# Tuning a nanobody against a Campylobacterales nucleotidyltransferase domain

The target is a polymerase beta nucleotidyltransferase domain-containing protein from Campylobacterales, possibly just one domain of it. All structures here are models, and each outcome reflects a computed assessment of the interface, not a measured affinity.

Target sequence: MIGLSDSELQTLRDVFARFPDISEVILFGSRARGTHRPSSDVDLALKGENLSIDTLAKLRYILEEETNLPYFFDVVIYDRVENEALKREIDGGEKI

Starting nanobody: QVQLVESGGGLVQPGRSLRLSCAASGYTISDKLLAWYRQAPGKQRELVASISKYGVTEYADSVKGRFTISRDNGKNTVYLQMNSLKPEDTAVYYCNVNFDDYWGQGTQVTVSS

The predicted pose of the binder on its target:
Amino acid sequence: MIGLSDSELQTLRDVFARFPDISEVILFGSRARGTHRPSSDVDLALKGENLSIDTLAKLRYILEEETNLPYFFDVVIYDRVENEALKREIDGGEKI
Amino acid sequence: QVQLVESGGGLVQPGRSLRLSCAASGYTISDKLLAWYRQAPGKQRELVASISKYGVTEYADSVKGRFTISRDNGKNTVYLQMNSLKPEDTAVYYCNVNFDDYWGQGTQVTVSS
């Protein structure tokens, strides 16, 4: 269990649906590994076309200011990841 | 008390380089996303570059290939290396944590012949 309820996951999916350039979102990090604490960040990697720095800022604003989800979100664009160990971690993450 | 102190700005000629620094105090930045914004007179503050806690970077199109954001968690500091500076880069530059609404005084960069 990644420490998110079914309704929290549905809230996330509803937010992602508002961004047509996002094709896939992968949860990774301590929550995907099962080593998280209740206060742990939610680490997300975005896959898609035409994703930009503005996408990151807007998505974080919606998640933190509009949804009432009680988590801090750390979001990266997968195609910008150059570190191979991080790529492998994201590749082993959970599609949400 | 949490503080962000930007430095390294100045007056330079077009084509030259500057390196901005931002030292954080009052908390640790190692688990935070860091960003640089800039604001020219009469314009809205714009996001220039970001670096995640994992070191993943993003840049505004206007600065790609010229600017490099980096972090030194051991010094609790974020940097912006600005190469090939242009007059349109003239602005006050601010560092930022987690895209938060907290702002320091910034550092003035002026690119003029």
């Amino acid at each position: 269990m990644i420490g998110l309820s079914d309704s929290e996951l549905q809230t996330l999916r509803d937010v992602f649906a508002r961004f047509p350039d996002i094709s896939e979102v992968i949860l990774f990090g301590s929550r995907a590994r099962g080593t998280h604490r209740p206060s742990s960040d939610v680490d997300l990697a975005l896959k898609g076309e035409n994703l930009s720095i503005d996408t990151l800022a807007k998505l974080r604003y919606i998640l933190e200011e509009e949804t009432n989800l009680p988590y801090f979100f750390d979001v990266v664009i997968y195609d910008r990841v150059e570190n191979e160990a991080l790529k492998r971690e994201i590749d082993g993450g959970e599609k949400i | 008390q949490v503080q962000l102190v930007e430095s390294g700005g100045g007056l330079v000629q077009p084509g030259r380089s500057l390196r901005l620094s931002c030292a954080a105090s009052g908390y640790t930045i190692s688990d935070k996303l860091l960003a640089w914004y800039r604001q020219a007179p009469g314009k809205q503050r714009e996001l220039v570059a970001s670096i995640s806690k994992y070191g993943v970077t993003e840049y505004a199109d206007s600065v790609k290939g010229r600017f490099t954001i980096s972090r030194d968690n051991g010094k609790n500091t974020v940097y912006l290396q600005m190469n090939s500076l242009k007059p349109e880069d003239t602005a006050v530059y601010y560092c930022n944590v987690n895209f938060d609404d907290y702002w320091g005084q910034g550092t003035q960069v002026t690119v003029s012949s």

Residues are numbered sequentially along each chain, not by an antibody scheme.

The starting design sits mainly on its CDR2 and CDR3 loops. In CDR2, Lys53 forms salt bridges with the target's Asp41, Asp43 and Asp74, while Tyr54 and Val56 cover a largely hydrophobic patch nearby. The binder's Leu47, Ser50 and Glu58 gather around the target's Ile53. In CDR3, Asn98 and Phe99 meet the helix carrying the target's Arg60. Each trial alters the baseline, the best design so far.

## CDR2 and CDR3 on the target's strands and helices

Trial 1 puts alanine in place of Ser52 and phenylalanine in place of Asn98. The serine only grazes the target's Asp74 and Val76; the asparagine makes a backbone hydrogen bond with the target's Arg60 and rests against Phe72. Computed binding goes down. No reliable pose emerges, so the cost could lie in the lost hydroxyl, the added ring, or both.

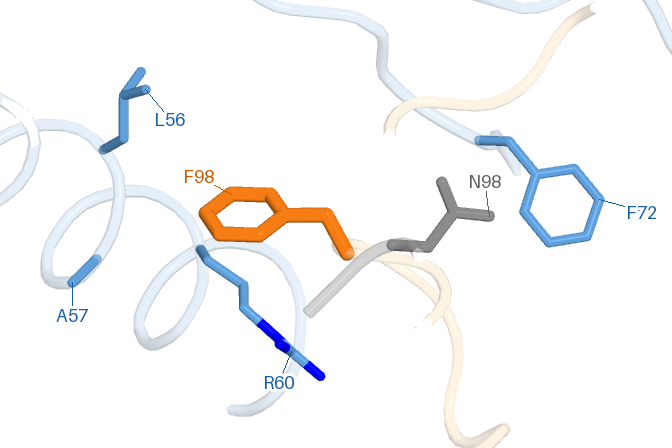
Phenylalanine in place of Asn98 near the target's Arg60 and Phe72, with the old side chain gray, the new one orange and target residues blue. Each close-up shows one of several predicted models, with close polar atoms joined by dashes; the description keeps to bonds found in a majority of the models.

Trial 2 brings aspartate in place of both Glu58 and Asn98, and lysine in place of Asp100. Glu58 lies against the target's Ile53, Leu56 and Ile77 and pairs with Arg80. Asn98 meets the target's Arg60 and Phe72, and Asp100 has no steady partner. The predicted effect is positive, and all three changes enter the baseline. Asp58 keeps the target's Ile53 and Arg80, Asp98 forms a salt bridge with Arg60, and Lys100 pairs with Glu64 and Glu65. Matching the helix's charges is a plausible reason, though no change is tested alone.

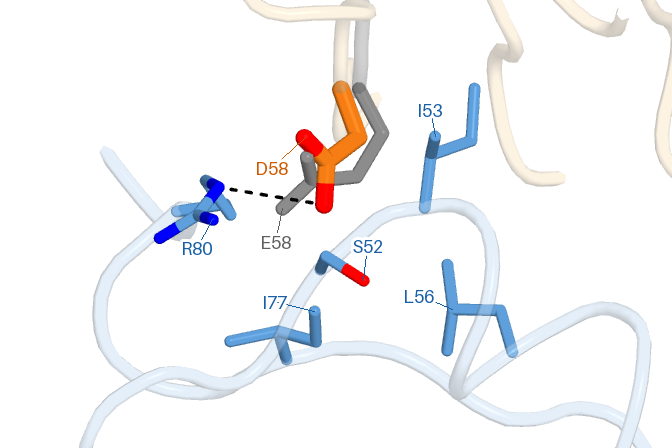
Aspartate in place of Glu58, with the target's Ile53, Leu56, Ile77 and Arg80.

Trial 3 tries isoleucine in place of Ser52, which brushes the target's Val76, and glutamate in place of Asp58, which contacts the target's Ile53 and Arg80. Computed binding falls sharply, and the model cannot settle on a pose. Glutamate fits in the starting design, so suspicion falls on the branched isoleucine, which may crowd the loop.

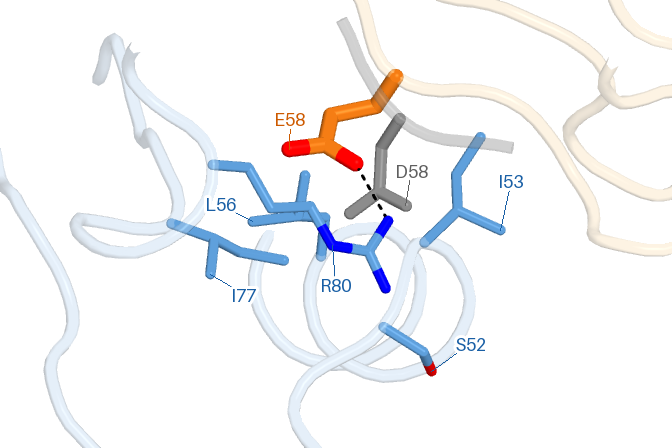
Glutamate in place of Asp58, beside the target's Ile53 and Arg80.

Trial 4 has leucine in place of Ser52 and phenylalanine in place of Tyr59. The old residues make only glancing contact, with the target's Val76 and Ile53 respectively. The predicted effect is strongly negative. Without a credible pose the cause is uncertain, but three substitutes for Ser52 now accompany losses. Its small polar side chain may help shape CDR2.

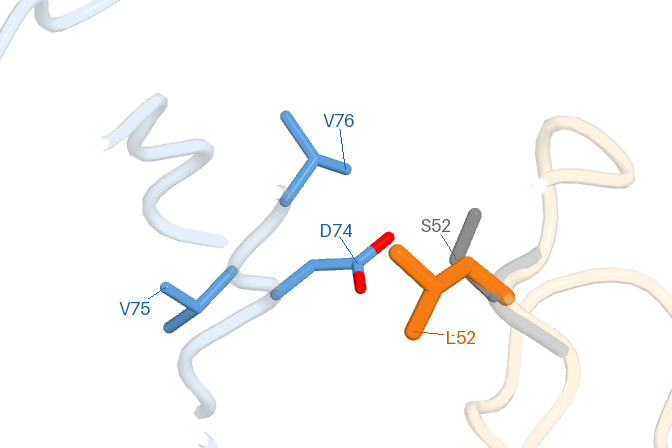
Leucine in place of Ser52, near the target's Asp74, Val75 and Val76.

## CDR3 and the patch around the target's Phe28

Trial 5 sets asparagine in place of Asp31, a CDR1 residue just reaching the target's Asp74, and leucine in place of Phe99, which covers the target's Leu56, Ala57 and Arg60. Down goes computed binding. Asn31 skims the target's Asp41, and Leu99 retains only Arg60. A few contacts form elsewhere, but the binder's Ser50 leaves Ile53 and its Lys53 loses the bridge to Asp74. Leucine probably covers the helix less well than a ring.

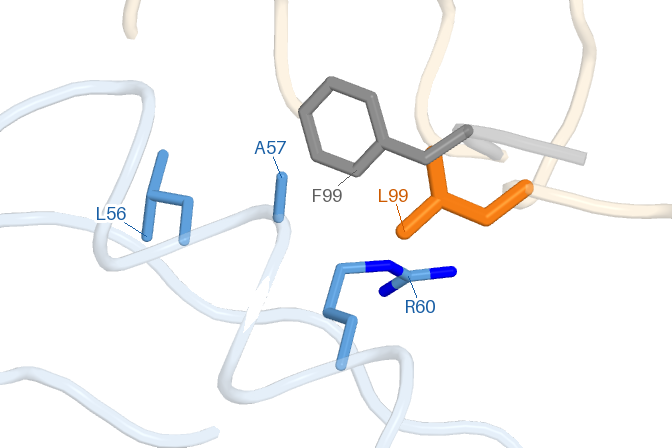
Leucine in place of Phe99, with the target's Leu56, Ala57 and Arg60.

Trial 6 combines tryptophan in place of Tyr54 with leucine in place of Phe99. The tyrosine lies against the target's Phe28 and Leu86 and hydrogen-bonds to Asp43; the phenylalanine spans the target's Leu56, Ala57 and Arg60. The predicted effect is negative. Trp54 adds contacts with the target's Asp74 and Val76 but lacks the hydrogen bond. Leu99 again holds only Arg60, and the binder's Asp98 comes near the like-charged Asp74. The repeated loss of helix coverage may matter most.

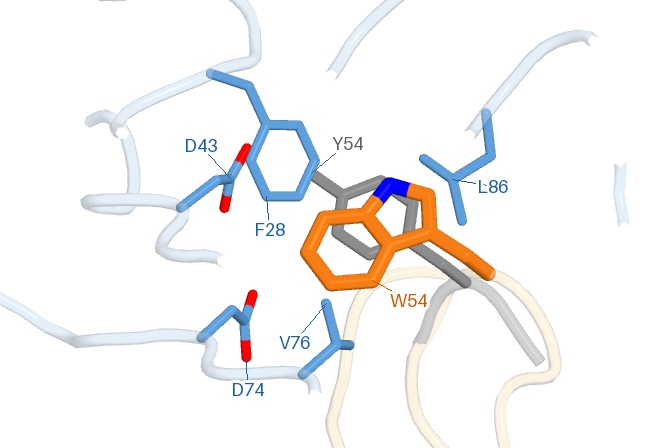
Tryptophan in place of Tyr54, among the target's Phe28, Asp43, Val76 and Leu86.

Trial 7 uses isoleucine in place of both Tyr59 and Phe99, and tyrosine in place of Lys100. Tyr59 hardly reaches the target's Ile53, Phe99 lies on the helix, and Lys100 pairs with the target's Glu64 and Glu65. Computed binding goes down steeply. No dependable pose remains; removing both the ring and the positive charge probably leaves CDR3 little to hold with.

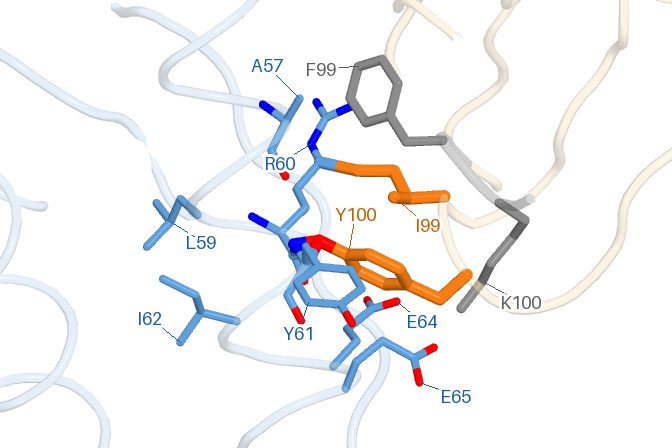
Tyrosine in place of Lys100 and isoleucine in place of Phe99, along the target's Ala57, Arg60, Glu64 and Glu65.

## The CDR2 face near the target's Ile53 and Arg80

Trial 8 introduces phenylalanine in place of Tyr54 and glycine in place of Asp58. The tyrosine contacts the target's Phe28, Asp43 and Leu86, and the aspartate its Ile53 and Arg80. Computed binding goes up, so both changes are carried forward. Phe54 gives up the hydrogen bond to Asp43 but adds the target's Val76. Gly58 loses the salt bridge, and the binder's Ser50 slips off Ile53. A plain ring may suit the hydrophobic patch well enough to offset those losses, though the two changes are not separated.

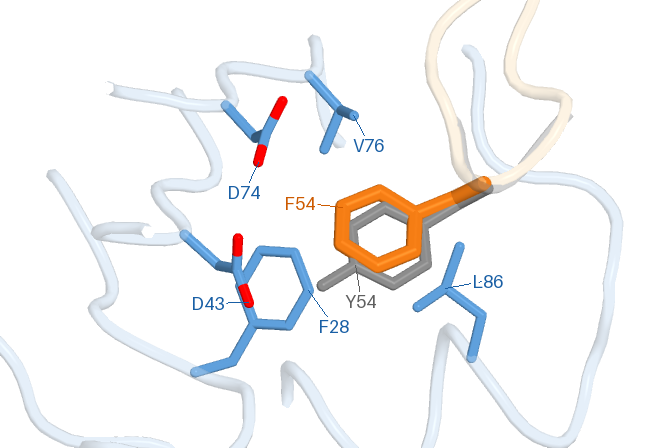
Phenylalanine in place of Tyr54, with the target's Phe28, Asp43, Val76 and Leu86.

Trial 9 pairs asparagine in place of Asp31 with leucine in place of Tyr59. The former sits at the fringe of the target's Asp41 and Asp74, the latter at the fringe of its Ile53 and Arg80. Computed binding is essentially unchanged, and the baseline stays. Asn31 grazes Asp74 and Leu59 grazes Ile53, so both positions look peripheral. That points to Leu99 as the likelier cost in trial 5.

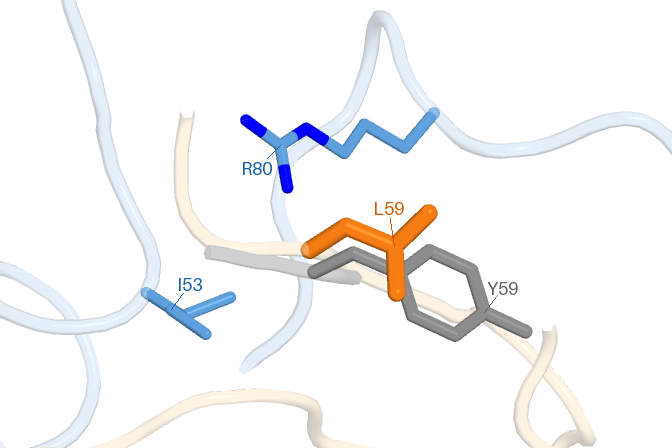
Leucine in place of Tyr59, near the target's Ile53 and Arg80.

Trial 10 places lysine in place of Ser52, next to the target's Val76, and histidine in place of Phe99, on the target's Leu56, Ala57 and Arg60. The predicted effect is heavily negative, with no trustworthy pose. Lysine may be too long for its spot, and histidine too polar for the helix surface.

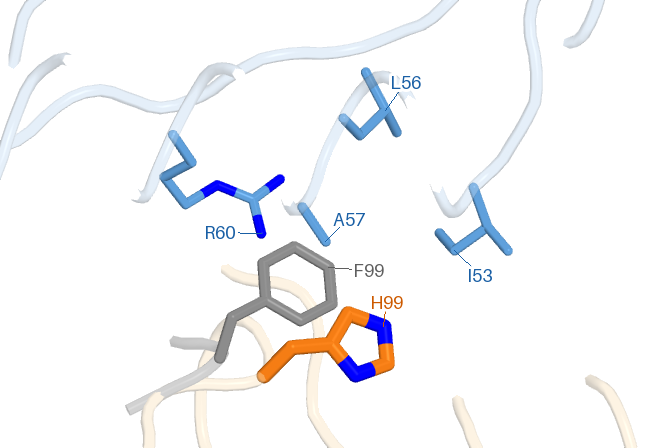
Histidine in place of Phe99, facing the target's Leu56, Ala57 and Arg60.

Trial 11 takes alanine in place of Thr57 and aspartate in place of Gly58. Both old residues lightly touch the target's Arg80, and the glycine also its Ile53. Computed binding rises, and this becomes the baseline. Ala57 remains marginal, but Asp58 recovers the salt bridge with Arg80 and the packing against Ile53, which the binder's Ser50 also rejoins. These restored contacts likely explain the gain, although alanine may contribute.

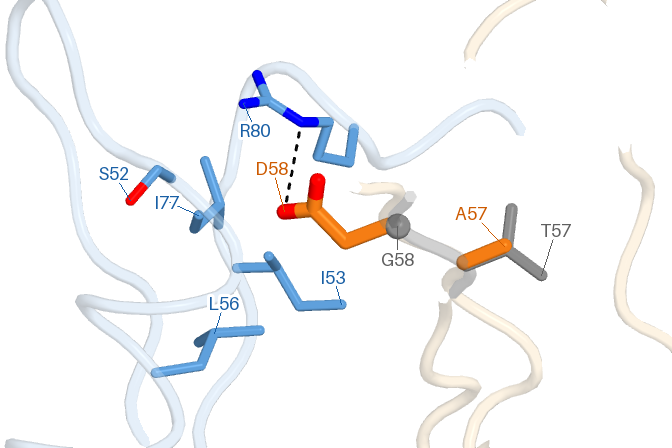
Aspartate in place of Gly58 and alanine in place of Thr57, with the target's Ile53 and Arg80.

## The CDR2 and CDR3 contacts from Ile53 to Leu86 of the target

Trial 12 puts asparagine in place of Ser50, which rests on the target's Ile53, and threonine in place of Asp98, the partner of the target's Arg60. The predicted effect is large and negative. Asn50 still meets Ile53, but Thr98 only skims Arg60, Glu64 and Phe73. Despite some new contacts, the binder's Lys53 loses its bridge to Asp74, Phe54 loses Val76, and Phe99 loses Leu56. Giving up the charge pair with Arg60 may let the whole interface shift.

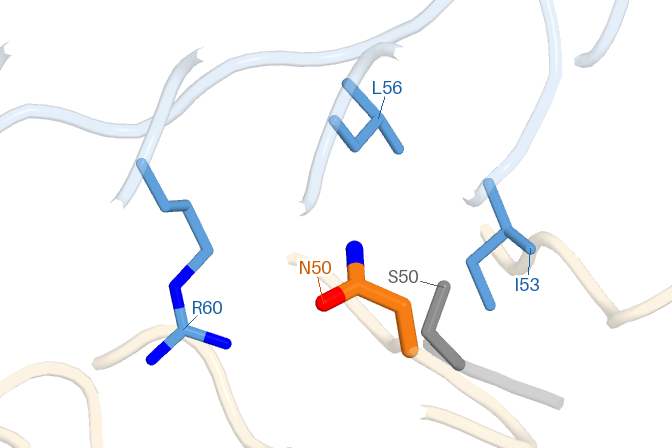
Asparagine in place of Ser50, near the target's Ile53, Leu56 and Arg60.

Trial 13 has tyrosine in place of Ser50, tryptophan in place of Phe54 and leucine in place of Phe99. The old residues sit on the target's Ile53, its Phe28 patch and its Arg60 helix, respectively. Computed binding drops a long way. Tyr50 adds the target's Leu56, but Leu99 loses it, and Trp54 misses Asp74 and Val76. The binder's Lys53 also loses its Asp74 bridge. Extra bulk in CDR2 may disturb the fit, on top of the smaller side chain in CDR3.

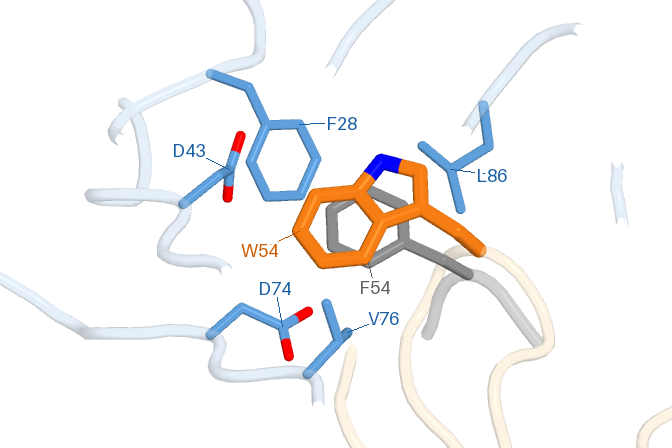
Tryptophan in place of Phe54, with the target's Phe28, Asp43, Val76 and Leu86.

Trial 14 tests proline in place of Phe54 and alanine in place of Val56. The ring touches the target's Phe28, Asp43, Asp74, Val76 and Leu86, and the valine its Val76, Arg80 and Val81. The predicted effect is severely negative, and the pose becomes uncertain. Both changes remove hydrophobic surface, and proline may also distort the loop.

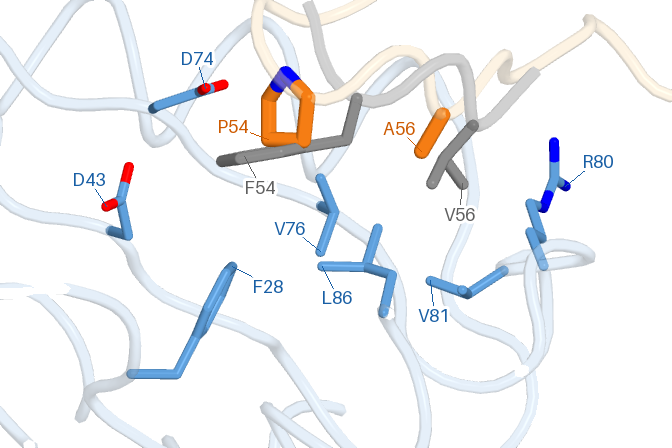
Proline in place of Phe54 and alanine in place of Val56, by the target's Phe28, Val76, Val81 and Leu86.

Trial 15 brings glycine in place of Ser50, isoleucine in place of Asp58 and tyrosine in place of Phe99. The first two old residues share the target's Ile53, the aspartate also pairs with Arg80, and the ring covers Leu56, Ala57 and Arg60. Computed binding goes far down. No convincing pose is found, so the individual costs cannot be told apart.

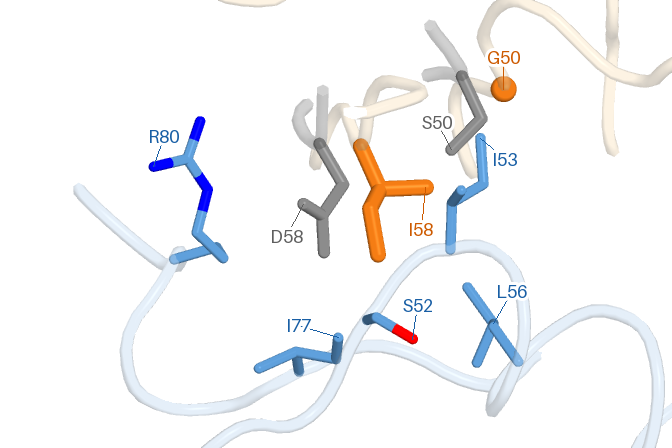
Isoleucine in place of Asp58 and glycine in place of Ser50, around the target's Ile53, Leu56 and Arg80.

Trial 16 combines tyrosine in place of Asp58, which meets the target's Ile53 and Arg80, with leucine in place of Phe99 on the Arg60 helix. Computed binding falls steeply, leaving no reliable pose. Designs with Leu99 keep a pose in other trials, and glycine is tolerated at 58, so the tyrosine's bulk may matter more than the lost charge.

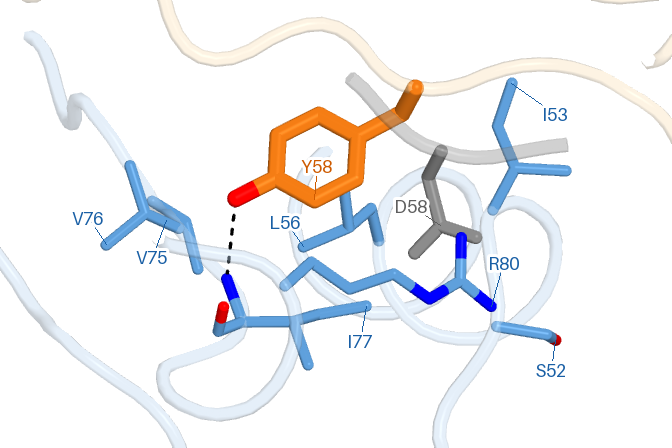
Tyrosine in place of Asp58, among the target's Ile53, Leu56, Ile77 and Arg80.

## What this target wants from a binder

The best design comes from trial 11: QVQLVESGGGLVQPGRSLRLSCAASGYTISDKLLAWYRQAPGKQRELVASISKFGVADYADSVKGRFTISRDNGKNTVYLQMNSLKPEDTAVYYCNVDFKDYWGQGTQVTVSS

It differs from the start at Phe54, Ala57, Asp58, Asp98 and Lys100. Its modelled interface is confident, and its predicted binding is far better.

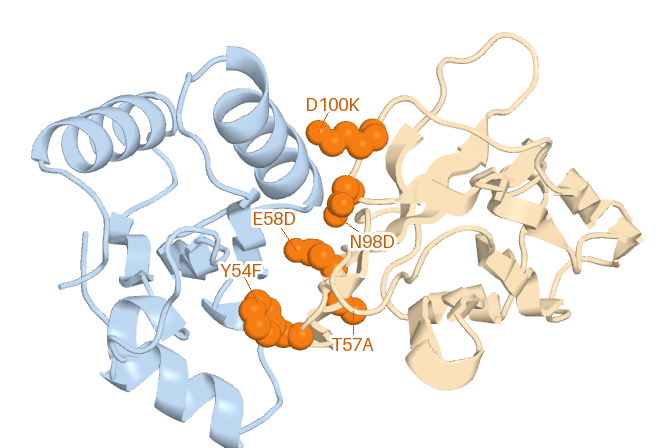
The final complex, with the target pale blue, the binder pale orange and side chains that differ from the start as orange spheres.

The predictions favor hydrophobic contacts flanked by matched charges. In CDR2, that means Phe54 and Val56 over the target's Phe28, Val76, Val81 and Leu86, with a short acid at 58 facing Arg80. The binder's Lys53 serves the target's three aspartates and its Leu47 rests on Ile53, though neither is varied. In CDR3, the favored arrangement is Phe99 on the helix, Asp98 opposite the target's Arg60, and Lys100 opposite Glu64 and Glu65.

Binder positions 31 and 59 appear more forgiving. The predictions argue against replacing Ser50, Ser52 or Phe99, putting tryptophan or proline at 54, adding hydrophobic bulk at 58, or removing the CDR3 charges. Because every trial combines changes, these single-position preferences remain inferences.